# Designing a minibinder for a putative DksA-type zinc finger protein

The target is a putative DksA-type zinc finger protein from Pseudoalteromonas.

Target sequence: MLPMAARLNAFKDRLNHELIELQNLLLKQLTDSDTAIEQQLAVHLKSSSNENWVELLEHKVSPHFNELIAKLNRIEAALCQFDIGQFGYCADCEEIIELARLENDPTEQRCASCAKK

Starting binder: MDPEEEELARLLELLERLVGAADSREAKIEILRELYRFMNRNFKSPKLKRAARKILRAYIRAVRAEN

Predicted starting complex, target first:
Amino acid sequence: MLPMAARLNAFKDRLNHELIELQNLLLKQLTDSDTAIEQQLAVHLKSSSNENWVELLEHKVSPHFNELIAKLNRIEAALCQFDIGQFGYCADCEEIIELARLENDPTEQRCASCAKK
Amino acid sequence: MDPEEEELARLLELLERLVGAADSREAKIEILRELYRFMNRNFKSPKLKRAARKILRAYIRAVRAEN
């Protein structure tokens, strides 16, 4: 079993890689769209900071992007938790989230008990 | 006004008062962590949570950069 500090670094690295992969996927789909608005958003996002993607895309693109945008928001929230020192703590009860849940999905915000609610 | 927008305004007011009165970087960071937990427990709108999260993240980064 890895030390806790090394395990946290591994989760952060995984989240950063998933963020870049998701951003690239979003750019490809927006660029390949038949819709001029979505093509223009792709051009804009290539020039913008990474912190504005959800705000720029939400409610402006076709509904089939909704899951990708939701995933992007969850990754950004998890990375924010690292900066604040709260990664791995349940958002509802503040107990430690089960390791297996975090290994399955490092964007988990809730422990198993609170997630069933 | 939306009740959660009122809660965001209250969060920002508390942030300014409590962080401004804190006398060390560690005290400021702990206040910012507590405000983050307050937002998680009390806000329901994903959009307002995202806005509050970005504000708190920016403050924590700024406090750490003061070193």

All structures and binding effects here are computed estimates that would take experiments to confirm.

## 1. Positions 12, 39 and 54

Giving the binder valine in place of Leu12, arginine in place of Met39 and arginine in place of Lys54 seems to hurt predicted binding badly. No reliable complex emerges, so the starting design stays. Only Lys54 had steady contacts, with the target's Glu55 and Glu51 backbone, but the other mutations might disturb the binder's fold.

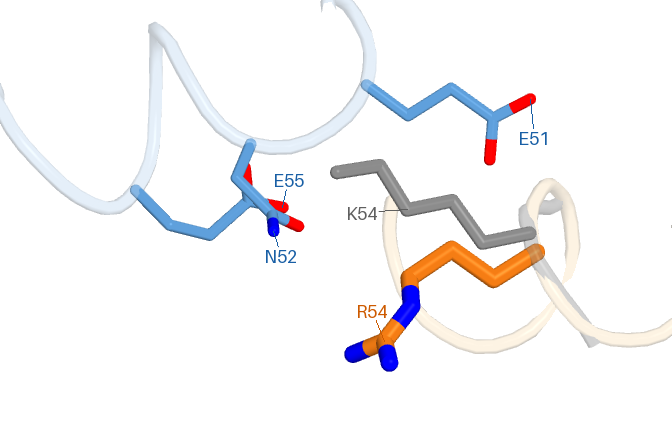
Arginine (orange) in place of Lys54 (gray), overlaid on the earlier pose beside target Glu51, Asn52 and Glu55 (blue). Each close-up shows one of several predicted models, with close polar atoms joined by dashes; the text counts only contacts that most of the models share.

## 2. Positions 29, 56 and 60

The short version for methionine in place of Ile29, isoleucine in place of Leu56 and alanine in place of Ile60: better predicted binding. Ile60 lay against target Ile84, whereas Ala60 meets target Asp83, and Met29 and Ile56 now graze Ile84. Binder Tyr36 gains a hydrogen bond to target Gln109, while binder Arg61 loses its salt bridge to Asp83. The helices may fit more comfortably, and all three mutations carry forward.

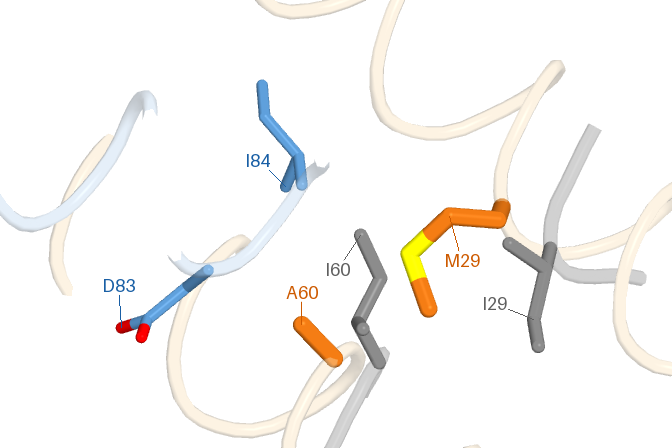
Alanine in place of Ile60 and methionine in place of Ile29, with target Asp83 and Ile84.

## 3. Positions 33, 36 and 37

With isoleucine in place of Arg33, tryptophan in place of Tyr36 and glutamate in place of Arg37, the binder is predicted to hold the target far less firmly. The old residues hydrogen-bonded to the target's Ile84 backbone, Gln109 and Gln86, respectively. Glutamate might also repel target Glu94, Arg37's salt-bridge partner. The variant finds no convincing placement and is dropped.

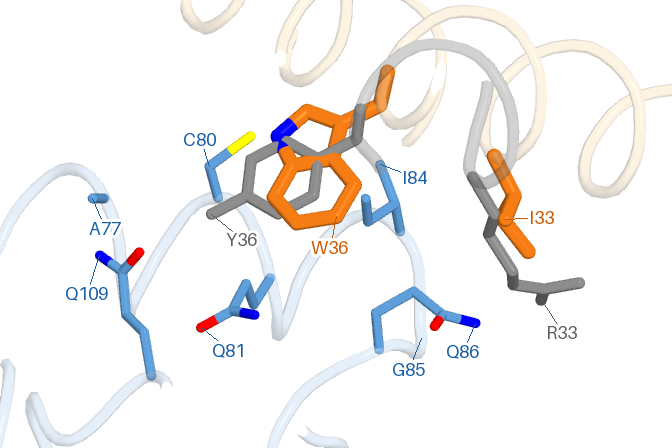
Tryptophan in place of Tyr36 and isoleucine in place of Arg33, with target Gln81, Ile84, Gln86 and Gln109.

## 4. Positions 40, 50 and 53

The variant with arginine in place of Asn40, leucine in place of Arg50 and lysine in place of Arg53 shows sharply reduced computed binding and is discarded. Its position on the target is uncertain. Leucine cannot reproduce Arg50's salt bridges to target Glu55 and Glu58, and lysine may miss Arg53's hydrogen bond to target Asn73.

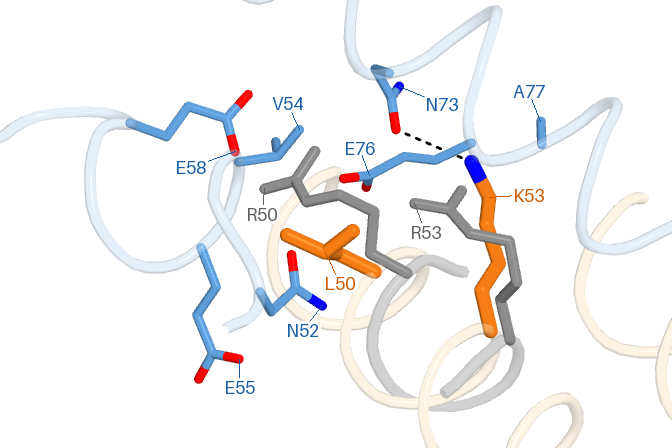
Leucine in place of Arg50 and lysine in place of Arg53, with target Glu55, Glu58 and Asn73.

## 5. Positions 36, 41, 56 and 60

If we put phenylalanine in place of Tyr36, lysine in place of Arg41, phenylalanine in place of Ile56 and glutamine in place of Ala60, the best design so far remains much the better predicted binder. No dependable complex forms in the model. Phenylalanine lacks Tyr36's hydroxyl for bonding to target Gln109, and the added bulk could crowd target Asp83 and Ile84.

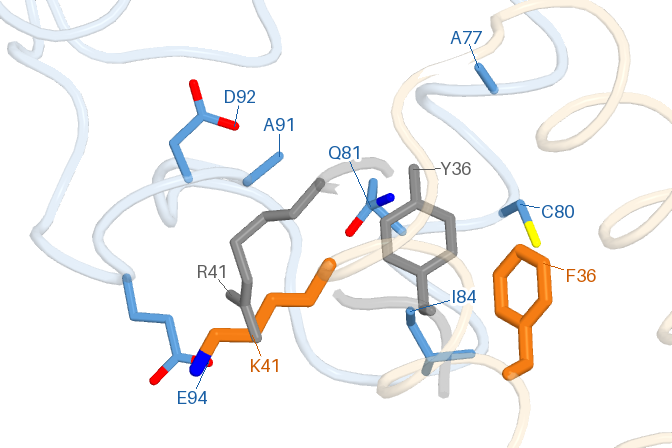
Phenylalanine in place of Tyr36 and lysine in place of Arg41, with target Gln81, Ile84 and Glu94.

## 6. Positions 47, 53 and 60

With isoleucine in place of Lys47, leucine in place of Arg53 and valine in place of Ala60, predicted binding weakens greatly. The variant lacks a clear docking position and is set aside. Losing Arg53 is a plausible cause, since it both bonded to target Asn73 and lay along target Glu76, Ala77 and Cys80.

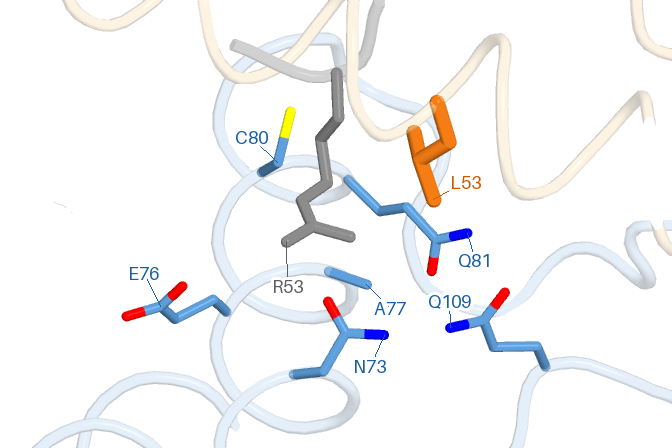
Leucine in place of Arg53, with target Asn73, Glu76, Ala77 and Cys80.

## 7. Positions 29, 33, 56 and 61

Putting lysine in place of Met29, glutamate in place of Arg33, tyrosine in place of Ile56 and proline in place of Arg61 seems to hurt modelled binding severely. No trustworthy arrangement appears, and nothing is kept. Glutamate cannot donate Arg33's hydrogen bond to the target's Ile84 backbone. Proline gives up Arg61's salt bridge to target Glu51 and may kink the binder's third helix.

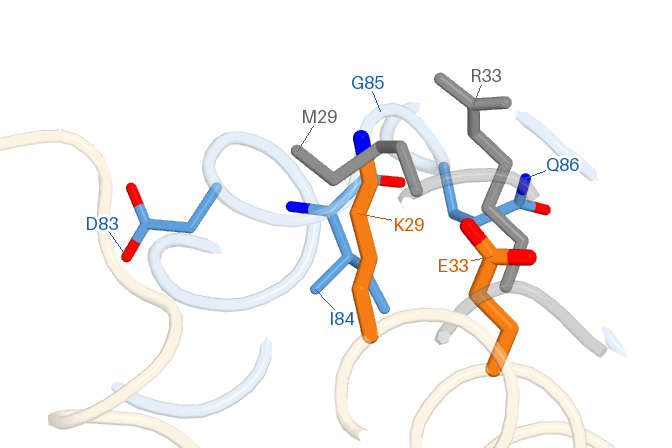
Glutamate in place of Arg33 and lysine in place of Met29, with target Asp83 through Gln86.

## 8. Positions 29, 54, 57 and 60

The short version for leucine in place of Met29, asparagine in place of Lys54, glutamate in place of Arg57 and lysine in place of Ala60: much worse predicted binding. Arg57 paired with target Glu51 and Asp83, Ala60 touched Asp83, and the other two made only glancing contact. Without a credible complex, blame cannot be assigned, and the set is dropped.

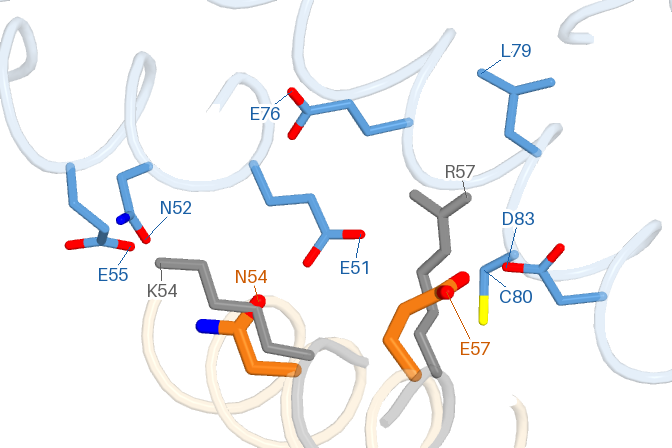
Glutamate in place of Arg57 and asparagine in place of Lys54, overlaid on the earlier pose beside target Glu51, Glu55 and Asp83.

## 9. Position 7

With leucine in place of Glu7, the binder is expected to hold the target more firmly, and the mutation stays. Neither residue makes lasting target contact from this spot in the first helix, so the contacts do not explain the gain.

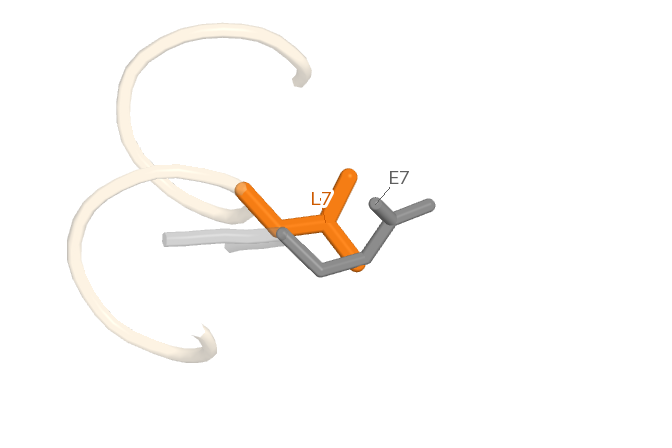
Leucine in place of Glu7, with no target residue close enough to draw.

## 10. Positions 29, 41, 53 and 56

The variant with serine in place of Met29, tryptophan in place of Arg41, methionine in place of Arg53 and alanine in place of Ile56 shows greatly reduced predicted binding. It has no well-defined placement and is discarded. The smaller side chains probably uncover target Ile84, while removing the arginines forfeits salt bridges to target Glu94 and Glu76.

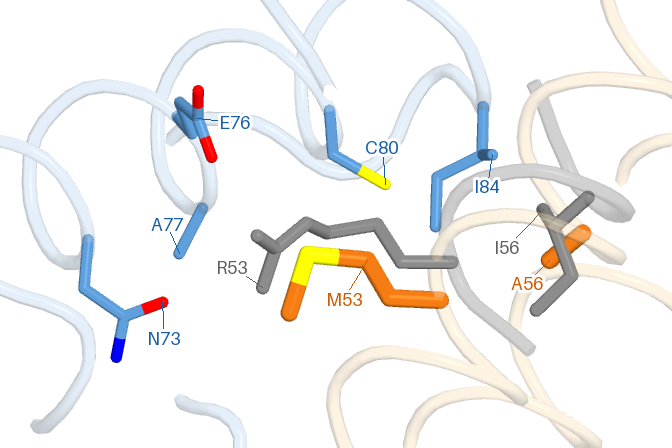
Methionine in place of Arg53 and alanine in place of Ile56, with target Asn73, Glu76 and Ile84.

## 11. Positions 25, 54, 57 and 64

If we put proline in place of Arg25, arginine in place of Lys54, glutamate in place of Arg57 and lysine in place of Arg64, the best design so far is outperformed in predicted binding. All four carry forward.

Lys54 hydrogen-bonded to target Asn52, whereas Arg54 rests against it and forms salt bridges with target Glu55 and Glu76. Glu57 still touches target Cys80 but loses the bridges to target Glu51 and Asp83, and Lys64 now pairs with Asp83. Pro25 makes no steady contact. The rearranged charges may suit this acidic surface better. Arg54 and Glu57 each appeared in an earlier losing variant, so a poor combination need not condemn its members.

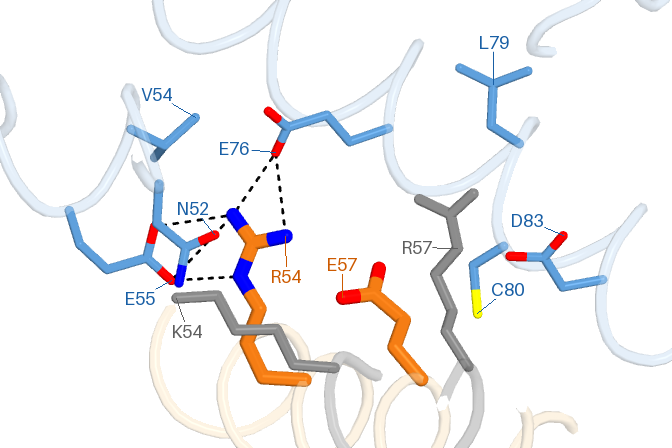
Arginine in place of Lys54 and glutamate in place of Arg57, with target Glu55, Glu76, Cys80 and Asp83.

## 12. Positions 32, 41, 54 and 57

With methionine in place of Leu32, glutamine in place of Arg41, histidine in place of Arg54 and arginine in place of Glu57, computed binding weakens sharply, and none is kept. Met32 only brushes target Ile84, and the replaced arginines' salt bridges to target Glu94, Glu55 and Glu76 disappear. Arg57 regains its bridge to target Asp83, apparently too little to compensate.

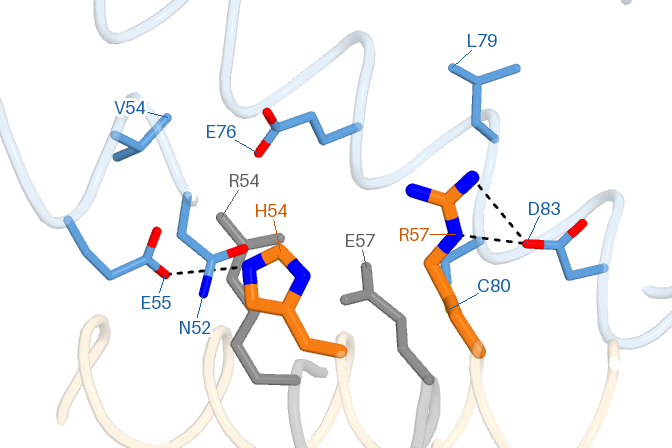
Histidine in place of Arg54 and arginine in place of Glu57, with target Glu55, Glu76 and Asp83.

## 13. Positions 36, 41, 50 and 56

Using glutamine in place of Tyr36, leucine in place of Arg41, serine in place of Arg50 and methionine in place of Ile56 seems to hurt predicted binding badly, so the set is dropped. The binder shifts. Gln36 merely skims the target's Gln81, Ile84 and Gln86, and binder Ser50 and Met56 make no steady contact. Leu41 touches target Glu94 but cannot pair with its charge.

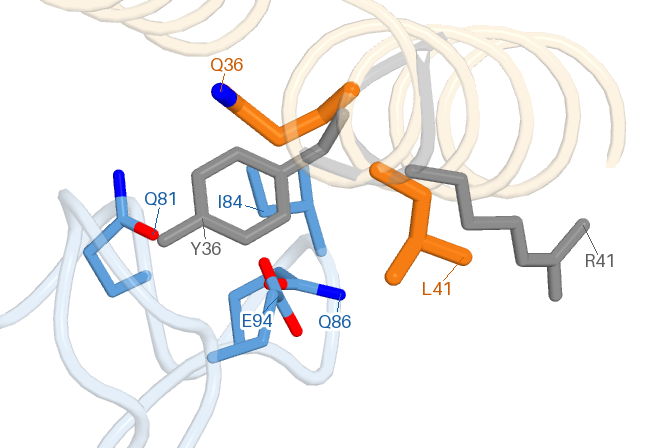
Glutamine in place of Tyr36 and leucine in place of Arg41, with the old binder overlaid on the new pose beside target Gln81, Ile84, Gln86 and Glu94.

## 14. Position 35

The short version for phenylalanine in place of Leu35: likely no change in predicted binding. Neither side chain steadily engages the target from the second helix. Binder Arg50 adds packing against target Glu55 without evident benefit, and Leu35 stays.

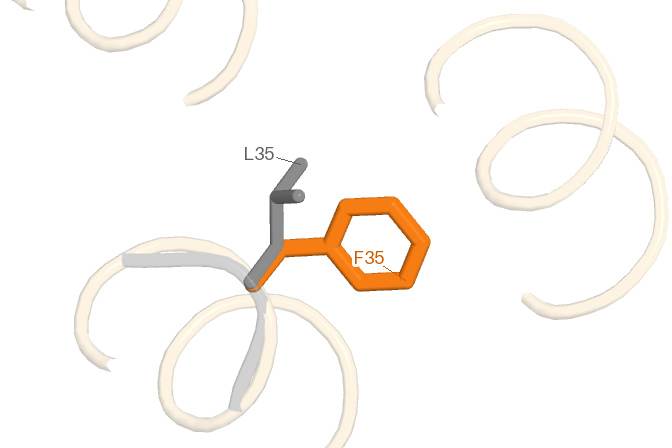
Phenylalanine in place of Leu35, with no target residue near enough to show.

## 15. Positions 36, 40, 50 and 56

With arginine in place of Tyr36, aspartate in place of Asn40 and glutamine in place of both Arg50 and Ile56, the binder is predicted to hold the target far less firmly. The variant settles nowhere reliably and is discarded. It probably sacrifices packing around target Ile84 and Arg50's salt bridges, and it puts a charge where Asn40 met target Ala91.

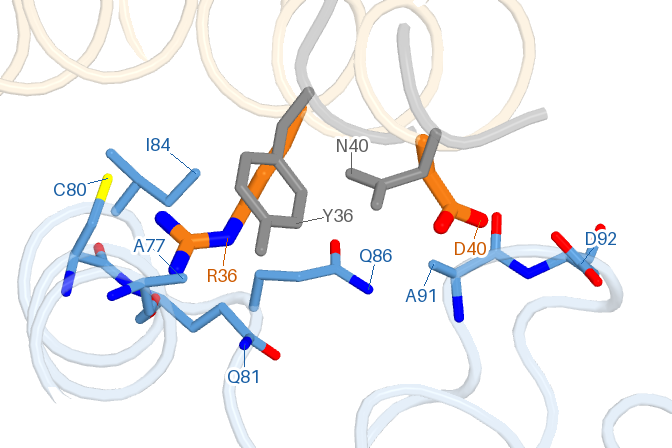
Arginine in place of Tyr36 and aspartate in place of Asn40, overlaid on the earlier pose beside target Gln81, Ile84, Ala91 and Asp92.

## 16. Position 32

The variant with isoleucine in place of Leu32 shows greatly reduced modelled binding, so leucine stays. Ile32 still sits against target Ile84, but binder Ile56 no longer does. Branching closer to the backbone may upset how these side chains fit together.

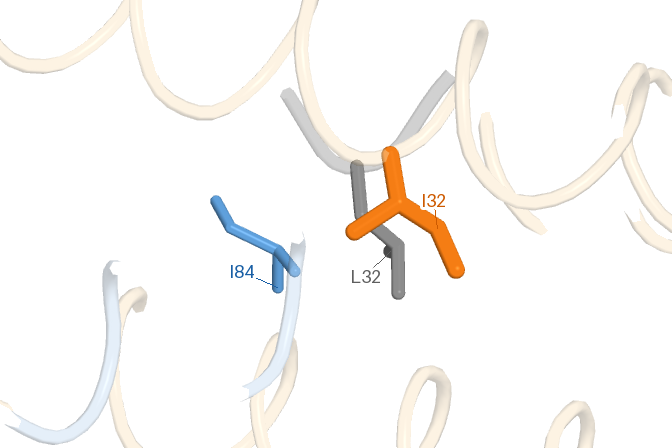
Isoleucine in place of Leu32, with target Ile84.

## What this target wants

The best design overall is variant 11, which includes the mutations from variants 2 and 9. Its interface is modelled with confidence, and it is predicted to bind far better than the start.

Final binder: MDPEEELLARLLELLERLVGAADSPEAKMEILRELYRFMNRNFKSPKLKRAARRIIEAYARAVKAEN

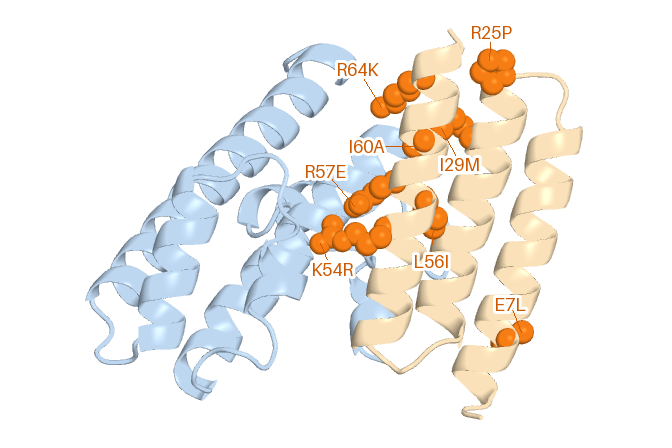
The whole complex, with the target pale blue, the binder pale orange and side chains that differ from the start as orange spheres.

The predictions favor a close-fitting hydrophobic cluster around target Ile84, supplied by binder Met29, Leu32, Tyr36 and Ile56. Tyr36 also hydrogen-bonds to target Gln81 and Gln109, and binder Arg33 to the Ile84 backbone.

Around that cluster, they favor long, positive side chains. Binder Arg37 and Arg41 pair with target Glu94, binder Arg50 and Arg54 together cover target Glu55, Glu58 and Glu76, binder Arg53 reaches target Asn73, and binder Lys64 meets target Asp83. Position 57 can accept glutamate, at least alongside Arg54 and Lys64.

They disfavor replacing Tyr36, stripping those arginines or reshaping the cluster. Most of that evidence comes from combined mutations, but Leu32 was tested alone, and there even isoleucine carries a large predicted cost.